Q: The target is a tetratricopeptide repeat protein from Alteromonadales: MNQPPHYEKVLDLALEIVNAEDKTLEWQAYNQLNLICKTHENSDLDHPFQWETLGDYTRDPEKALPIYFKALNLASLKGFTDYIASINLAISEQYKELSNFDKAWEYANLAQESAVKLSNLSLKQEISEMLIELSKST

The starting binder is a nanobody: QVQLQESGGGLVQAGGSLRLSCAASGSDFRAGFTTWYRQAPGKQREWVATMNSRGFTIYASSVEGRFTLSRDNAKNTVYLQMNSLKPEDTAVYYCNLQTSFGSYWGQGTQVTVSS

This is the structural model for those sequences.
Amino acid sequence: MNQPPHYEKVLDLALEIVNAEDKTLEWQAYNQLNLICKTHENSDLDHPFQWETLGDYTRDPEKALPIYFKALNLASLKGFTDYIASINLAISEQYKELSNFDKAWEYANLAQESAVKLSNLSLKQEISEMLIELSKST
Amino acid sequence: QVQLQESGGGLVQAGGSLRLSCAASGSDFRAGFTTWYRQAPGKQREWVATMNSRGFTIYASSVEGRFTLSRDNAKNTVYLQMNSLKPEDTAVYYCNLQTSFGSYWGQGTQVTVSS
Repeated sequence: MNQPPHYEKVLDLALEIVNAEDKTLEWQAYNQLNLICKTHENSDLDHPFQWETLGDYTRDPEKALPIYFKALNLASLKGFTDYIASINLAISEQYKELSNFDKAWEYANLAQESAVKLSNLSLKQEISEMLIELSKST
Repeated sequence: QVQLQESGGGLVQAGGSLRLSCAASGSDFRAGFTTWYRQAPGKQREWVATMNSRGFTIYASSVEGRFTLSRDNAKNTVYLQMNSLKPEDTAVYYCNLQTSFGSYWGQGTQVTVSS
């Protein structure tokens, strides 16, 4: 499994975003996370982990979706099936937030397809619960 | 108010296994990130493993392949399965939950690995 090259800094910045005392500090930590993603984009240090994390802390679903699609494309090129499953579920969550239930359903199913051979039962359970929830919204 | 309770620590021989538990009340583990940290005497607190709200997991390189983080939503409990334990794994292990409302910590559970 390829270890994300900046995992400690990315996690530290995520903690700073959550614990920020005001919006200025929150925005500064978010910008540093964005800078890690942009600085290493298309290099050997590019990785879906930092893009997915950036998406996770992007409050506006319409701004988060392009970030997740970048993470998804990179995970797909690298063959990282566990990231593909997690990111597709995150995309499904964003479309659900936007009340685009057809797209939410589509991406939840893509997450399930990617997760078939994974051993991460917690991720598989969350995907199944999303599919059940979306089936009730139709 | 959110409370976390760790359990499952103890004394084990090198090469052995332990499973740590972190049970939550007042908040759902699905509401944020769950992280295990550890701190040995005289050392800085070290990140061990993190699970996001979707159940995706990532591990520190020192424990990857030996430790497995999992979650039981029905029991609102997160587990850290620790296999192939080494004396350098000896530490107090802390569970942390980070949500949009704040960061919450357990009291810690001691893990001691004898050589």

With each chain numbered sequentially, where do they meet?

A: On a mostly helical target surface, with a hydrophobic stretch around Leu11, Leu15 and Val18 and an acidic region including Glu52, Asp56, Glu93 and Glu126. Every structure and binding effect here is computed, not measured.

Q: Estimate whether Thr99His in CDR3 improves, impairs or maintains binding.

A: It improves predicted binding, and this design becomes the incumbent. Both side chains only graze target Val18, so the contacts don't explain the gain.

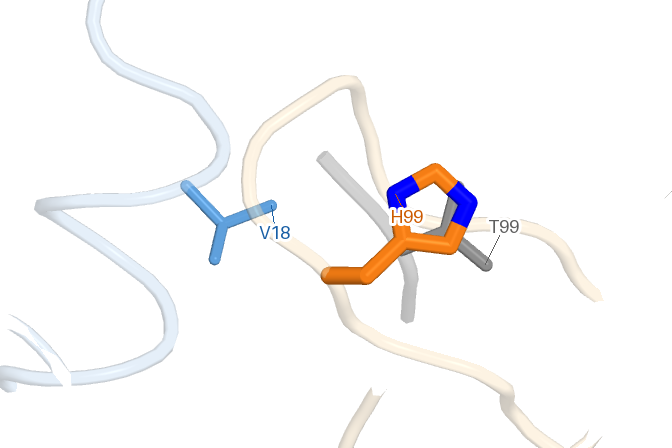
Thr99His beside target Val18, with the old side chain gray, the new one orange and the target blue. In every panel, a dashed line is a polar contact in that particular model; the text counts only contacts that most of the models share.

Q: Arg54Lys in CDR2: good idea or bad idea for binding?

A: Bad idea; predicted binding drops sharply. The arginine forms salt bridges with target Glu52, Asp56 and Glu93, hydrogen-bonds to Ser86's side chain and backbone, and lies against Leu89 and Ala90. With lysine, no reliable pose emerges. Charge alone seems insufficient without arginine's broad, hydrogen-bonding guanidinium group.

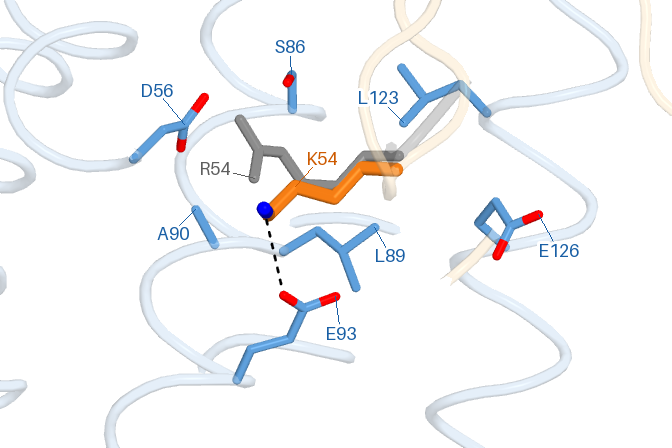
Arg54Lys among target Asp56, Ser86 and Glu93.

Q: Does Arg54Val favour binding or disfavour it?

A: The prediction strongly disfavours it. Valine is short and uncharged, so it cannot replace those salt bridges, and the binder's placement becomes uncertain.

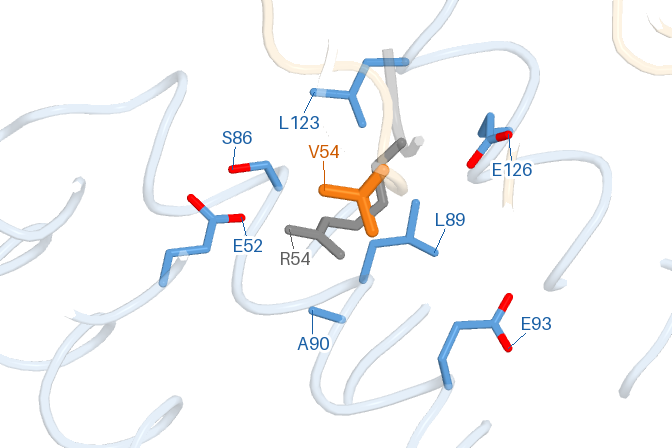
Arg54Val with target Glu52, Leu89 and Glu93.

Q: Is the effect of Phe33Tyr with Ile58Thr on affinity positive, negative or null?

A: About null, as modelled, so the incumbent stays. In CDR1, Tyr33 keeps the ring's contacts with target Asp56 and Tyr57 and adds a hydrogen bond to that aspartate. In CDR2, Thr58 trades contact with target Phe49 for packing and a hydrogen bond with Tyr7. Gains and losses may cancel.

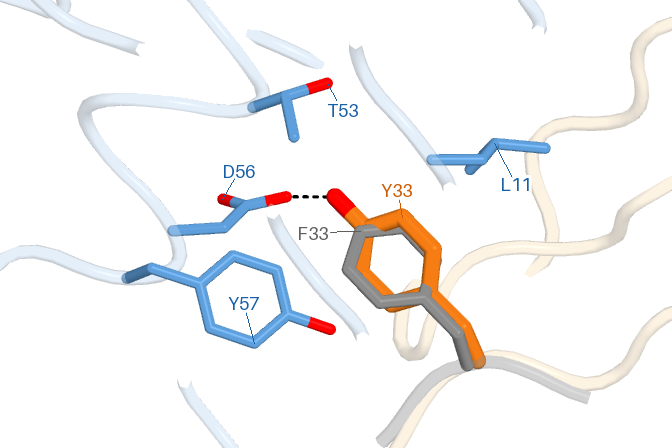
Phe33Tyr near target Asp56 and Tyr57.

Q: Would Ser53Lys with Gly55Ile improve, impair or maintain binding?

A: They are expected to impair it greatly. In the incumbent's CDR2, Ser53 skims target Glu126, and the Gly55 backbone hydrogen-bonds to target Asn120. The new design has no dependable pose. Added bulk may distort the loop, though either edit could be responsible.

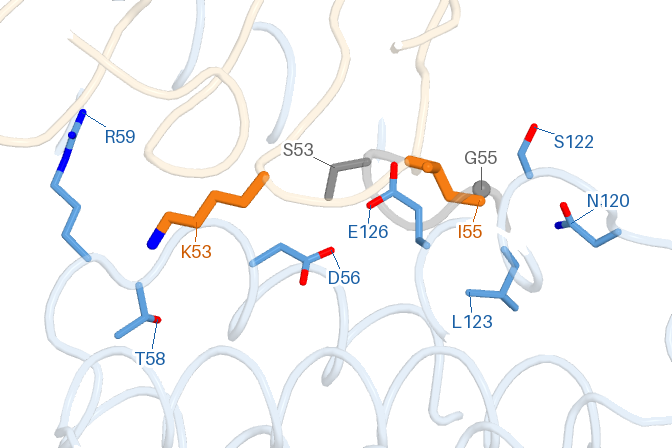
Ser53Lys and Gly55Ile with target Asn120 and Glu126.

Q: Met51Glu plus Gly55Asp: good idea or bad?

A: Bad; modelled binding falls steeply. Met51 lightly touches target Ser122, and Gly55 provides the bond to Asn120. The new contacts are uncertain, but two extra carboxylates plausibly suit this acidic surface poorly.

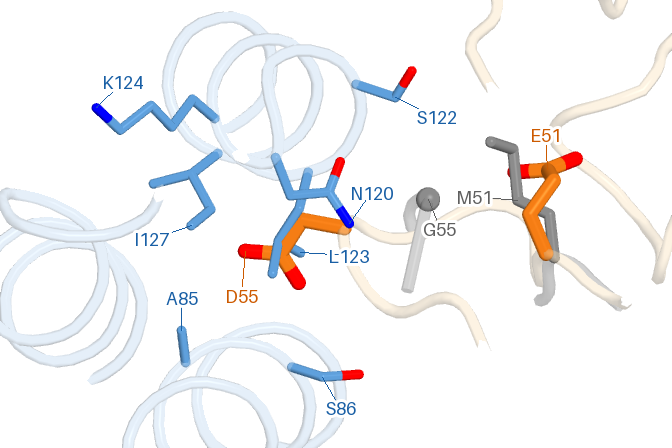
Met51Glu and Gly55Asp laid onto the incumbent's pose, near target Asn120 and Ser122.

Q: Does Phe56Tyr in CDR2 favour binding or disfavour it?

A: It heavily disfavours predicted binding. The phenylalanine rests against target Asp82, Tyr83 and Ser86, whereas the tyrosine design cannot be placed with confidence. There may be no room for the added hydroxyl.

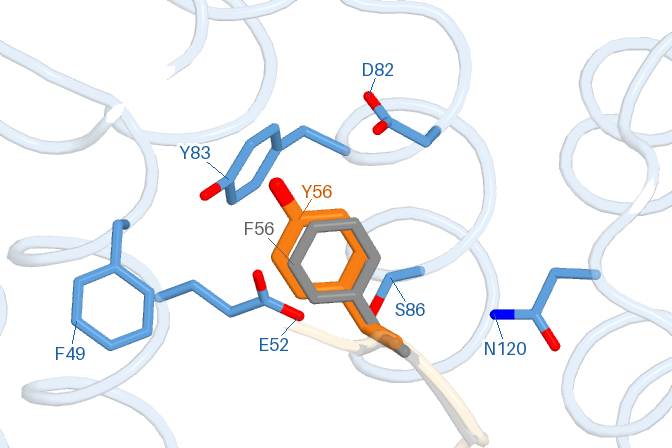
Phe56Tyr laid onto the incumbent's pose, beside target Asp82, Tyr83 and Ser86.

Q: Is Ser100Glu in CDR3 positive, negative or null for affinity?

A: Negative, by prediction. Serine brushes target Arg59, but glutamate finds no lasting partner, not even that arginine. An unpaired negative charge may be a liability near so many acids.

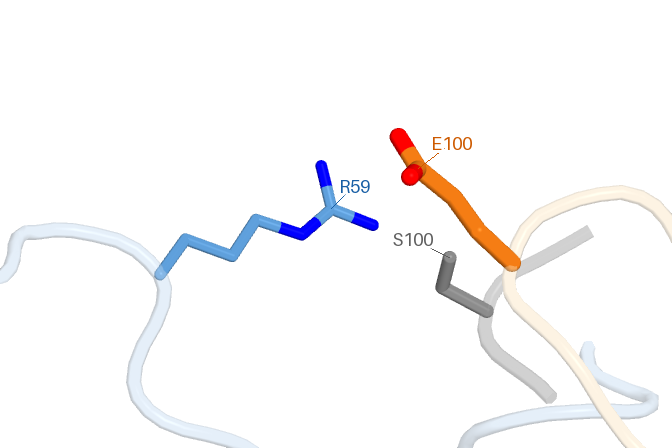
Ser100Glu and target Arg59.

Q: What is the estimate for Arg54Ile with Gly102Leu?

A: A large loss of predicted binding. Gly102 in CDR3 only grazes target Val18, and without a trustworthy pose the leucine's role is unknown. Losing Arg54's salt bridges is probably enough, given the single edits there.

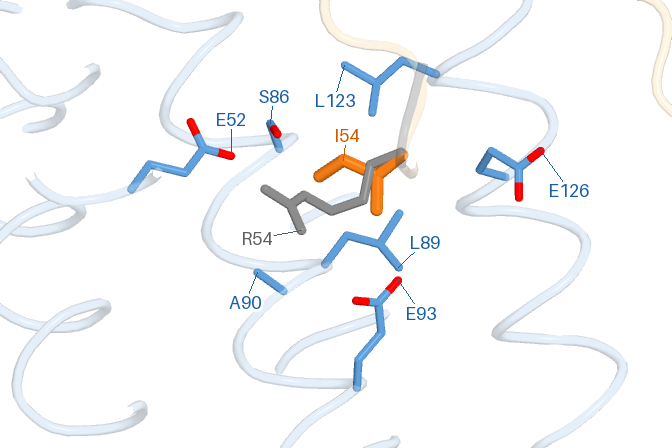
Arg54Ile laid onto the incumbent's pose, among target Glu52, Ser86 and Glu93.

Q: And Arg54His, good idea or bad?

A: Bad; computed binding is far weaker, with no settled pose. Histidine is shorter than arginine and mostly neutral, so it probably cannot span the target's carboxylates.

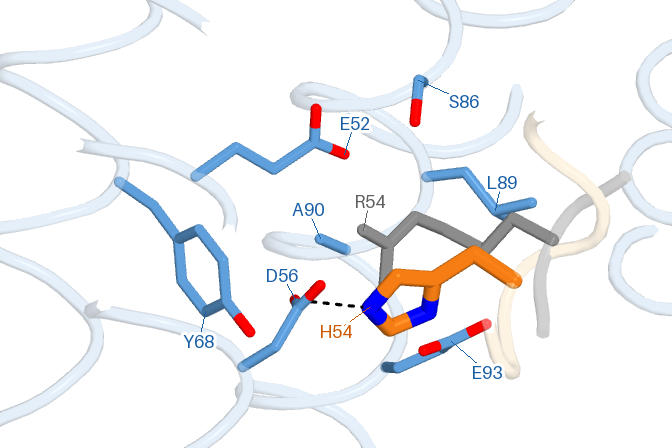
Arg54His with target Glu52, Asp56 and Glu93.

Q: Do Arg30Tyr and Ser53Asn together favour binding?

A: They strongly disfavour it in the prediction. Arg30 in CDR1 forms salt bridges with target Glu126 and Glu129, while Ser53 hardly reaches Glu126. The new arrangement is unresolved. Lost charge pairing is a plausible cause, but neither edit is tested alone.

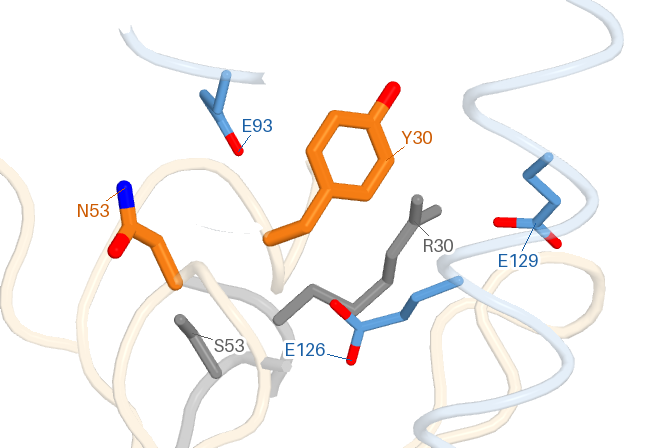
Arg30Tyr and Ser53Asn near target Glu126 and Glu129.

Q: Is the effect of Thr34Val with Phe56Ala positive, negative or null?

A: Negative for modelled affinity. Position 34 in CDR1 makes no stable target contact either way. Ala56 still meets target Asp82 but loses Tyr83 and Ser86, which suggests it is too small. Packing also shifts elsewhere: binder Trp47 exchanges target Leu11 for Gln3, and binder Gln98 loses target Leu15.

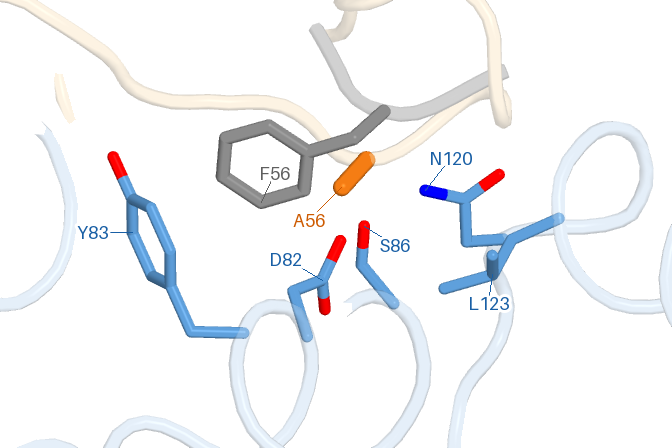
Phe56Ala beside target Asp82, Tyr83 and Ser86.

Q: Estimate whether Phe56Leu improves, impairs or maintains binding.

A: It greatly improves predicted binding, and joins His99 in the new incumbent. Leucine keeps the contacts with target Asp82, Tyr83 and Ser86, and binder Met51 now settles against target Ser122. A smaller hydrophobic side chain may let the loop seat more closely.

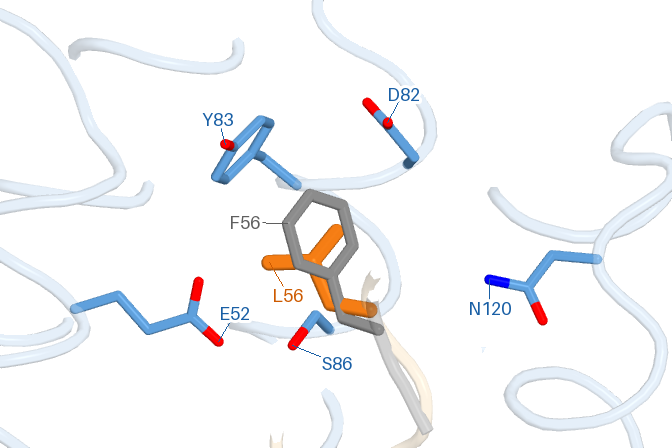
Phe56Leu with target Asp82, Tyr83 and Ser86.

Q: Leu56Ile: good idea or bad?

A: Bad; predicted affinity drops a long way. Isoleucine touches the same target residues. Binder Arg54 loses its packing against target Glu93, while binder Asn73 gains contact with target Gln125. Branching next to the backbone may strain the loop, but the contacts hardly explain so large a loss.

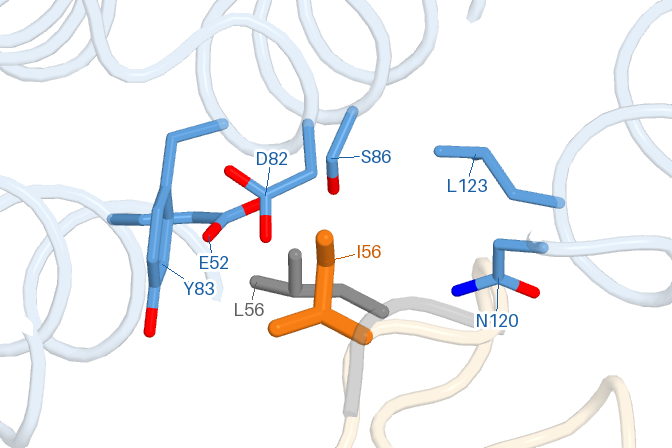
Leu56Ile near target Asp82, Tyr83 and Ser86.

Q: Does Asn52Ala with Ser53Asp favour binding or disfavour it?

A: It strongly disfavours computed binding. Alanine loses the hydrogen bonds from binder Asn52 to target Glu52 and Ser86. Asp53 replaces a glancing contact with target Glu126 by a negative charge close to target Asp56. Both changes could contribute.

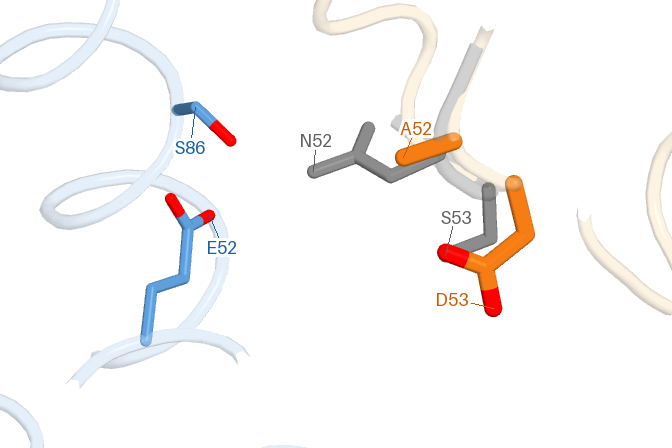
Asn52Ala and Ser53Asp with target Glu52 and Ser86.

Q: Is Phe33Gln with Gln98Val positive, negative or null?

A: Positive for predicted affinity, and both edits enter the incumbent. Gln33 only brushes target Leu11 and Tyr57, which the ring packs against. In CDR3, Val98 keeps contact with target Leu15 and adds Val18, while binder Ser103 gains a hydrogen bond to target Asn19. Valine plausibly suits this hydrophobic patch, though the credit cannot be divided.

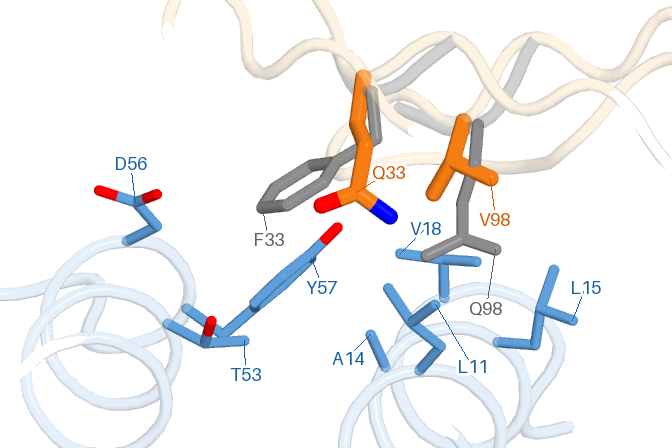
Phe33Gln and Gln98Val with target Leu11, Leu15, Val18 and Tyr57.

Q: Would Tyr59Val in CDR2 improve, impair or maintain binding?

A: It is expected to roughly maintain it, and the incumbent keeps tyrosine. Both residues hydrogen-bond to target Gln3 through their backbone, so the side chain seems to matter little.

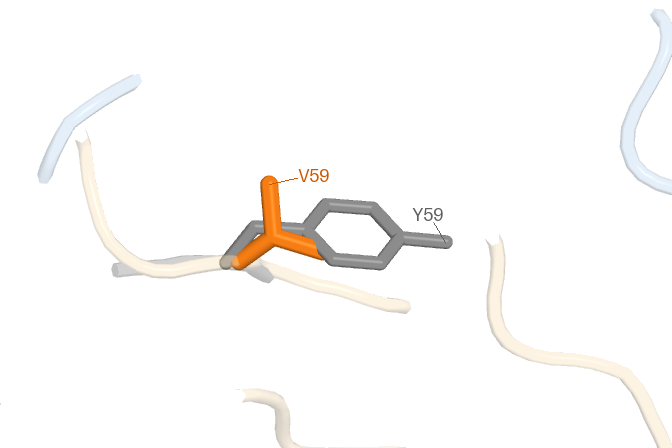
Tyr59Val, with no target residue close enough to draw.

Q: Gly55Arg: good idea or bad?

A: Bad; modelled binding falls sharply. Glycine's backbone bonds to target Asn120, but with arginine no convincing pose appears. Designs with isoleucine or aspartate here fare similarly, albeit with other edits, so the loop may need glycine's size or backbone freedom.

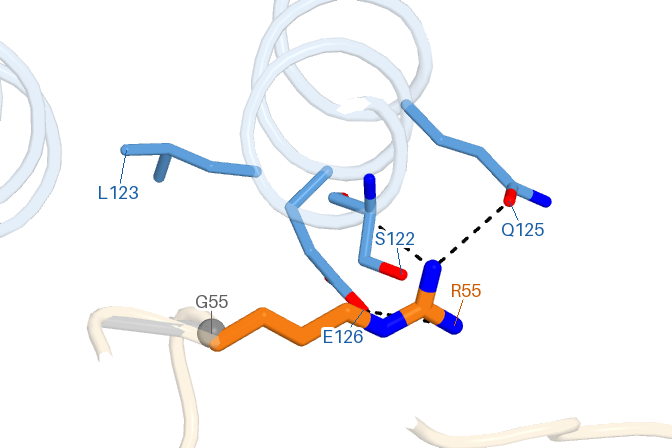
Gly55Arg near target Ser122, Leu123 and Glu126.

Q: Which design is best overall?

A: The one carrying Phe33Gln, Phe56Leu, Gln98Val and Thr99His. It is predicted to bind far better than the start, with a confidently modelled interface.

Its sequence is: QVQLQESGGGLVQAGGSLRLSCAASGSDFRAGQTTWYRQAPGKQREWVATMNSRGLTIYASSVEGRFTLSRDNAKNTVYLQMNSLKPEDTAVYYCNLVHSFGSYWGQGTQVTVSS

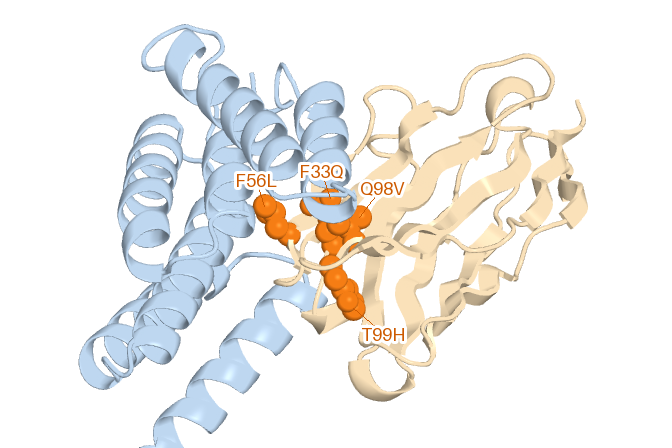
The final complex, with the target pale blue, the binder pale orange and the changed side chains as orange spheres.

Q: What does this target want from a binder?

A: The predictions favour an interface built around CDR2: Arg54 among the target's acids, glycine at 55, and leucine at 56 ahead of an aromatic ring or isoleucine. They also support keeping Asn52's hydrogen bonds and Arg30's salt bridges, and placing Val98 on the hydrophobic helix together with Gln33, though that evidence comes from paired edits. His99 helps for unclear reasons. In the binder's framework, Trp47 covers target Tyr7 and Leu11, while Arg71 and Asn73 engage target Glu126, but no edit tests them.

The predictions argue against replacing Arg54, even with lysine, adding a side chain at 55, or bringing new negative charge to this acidic face.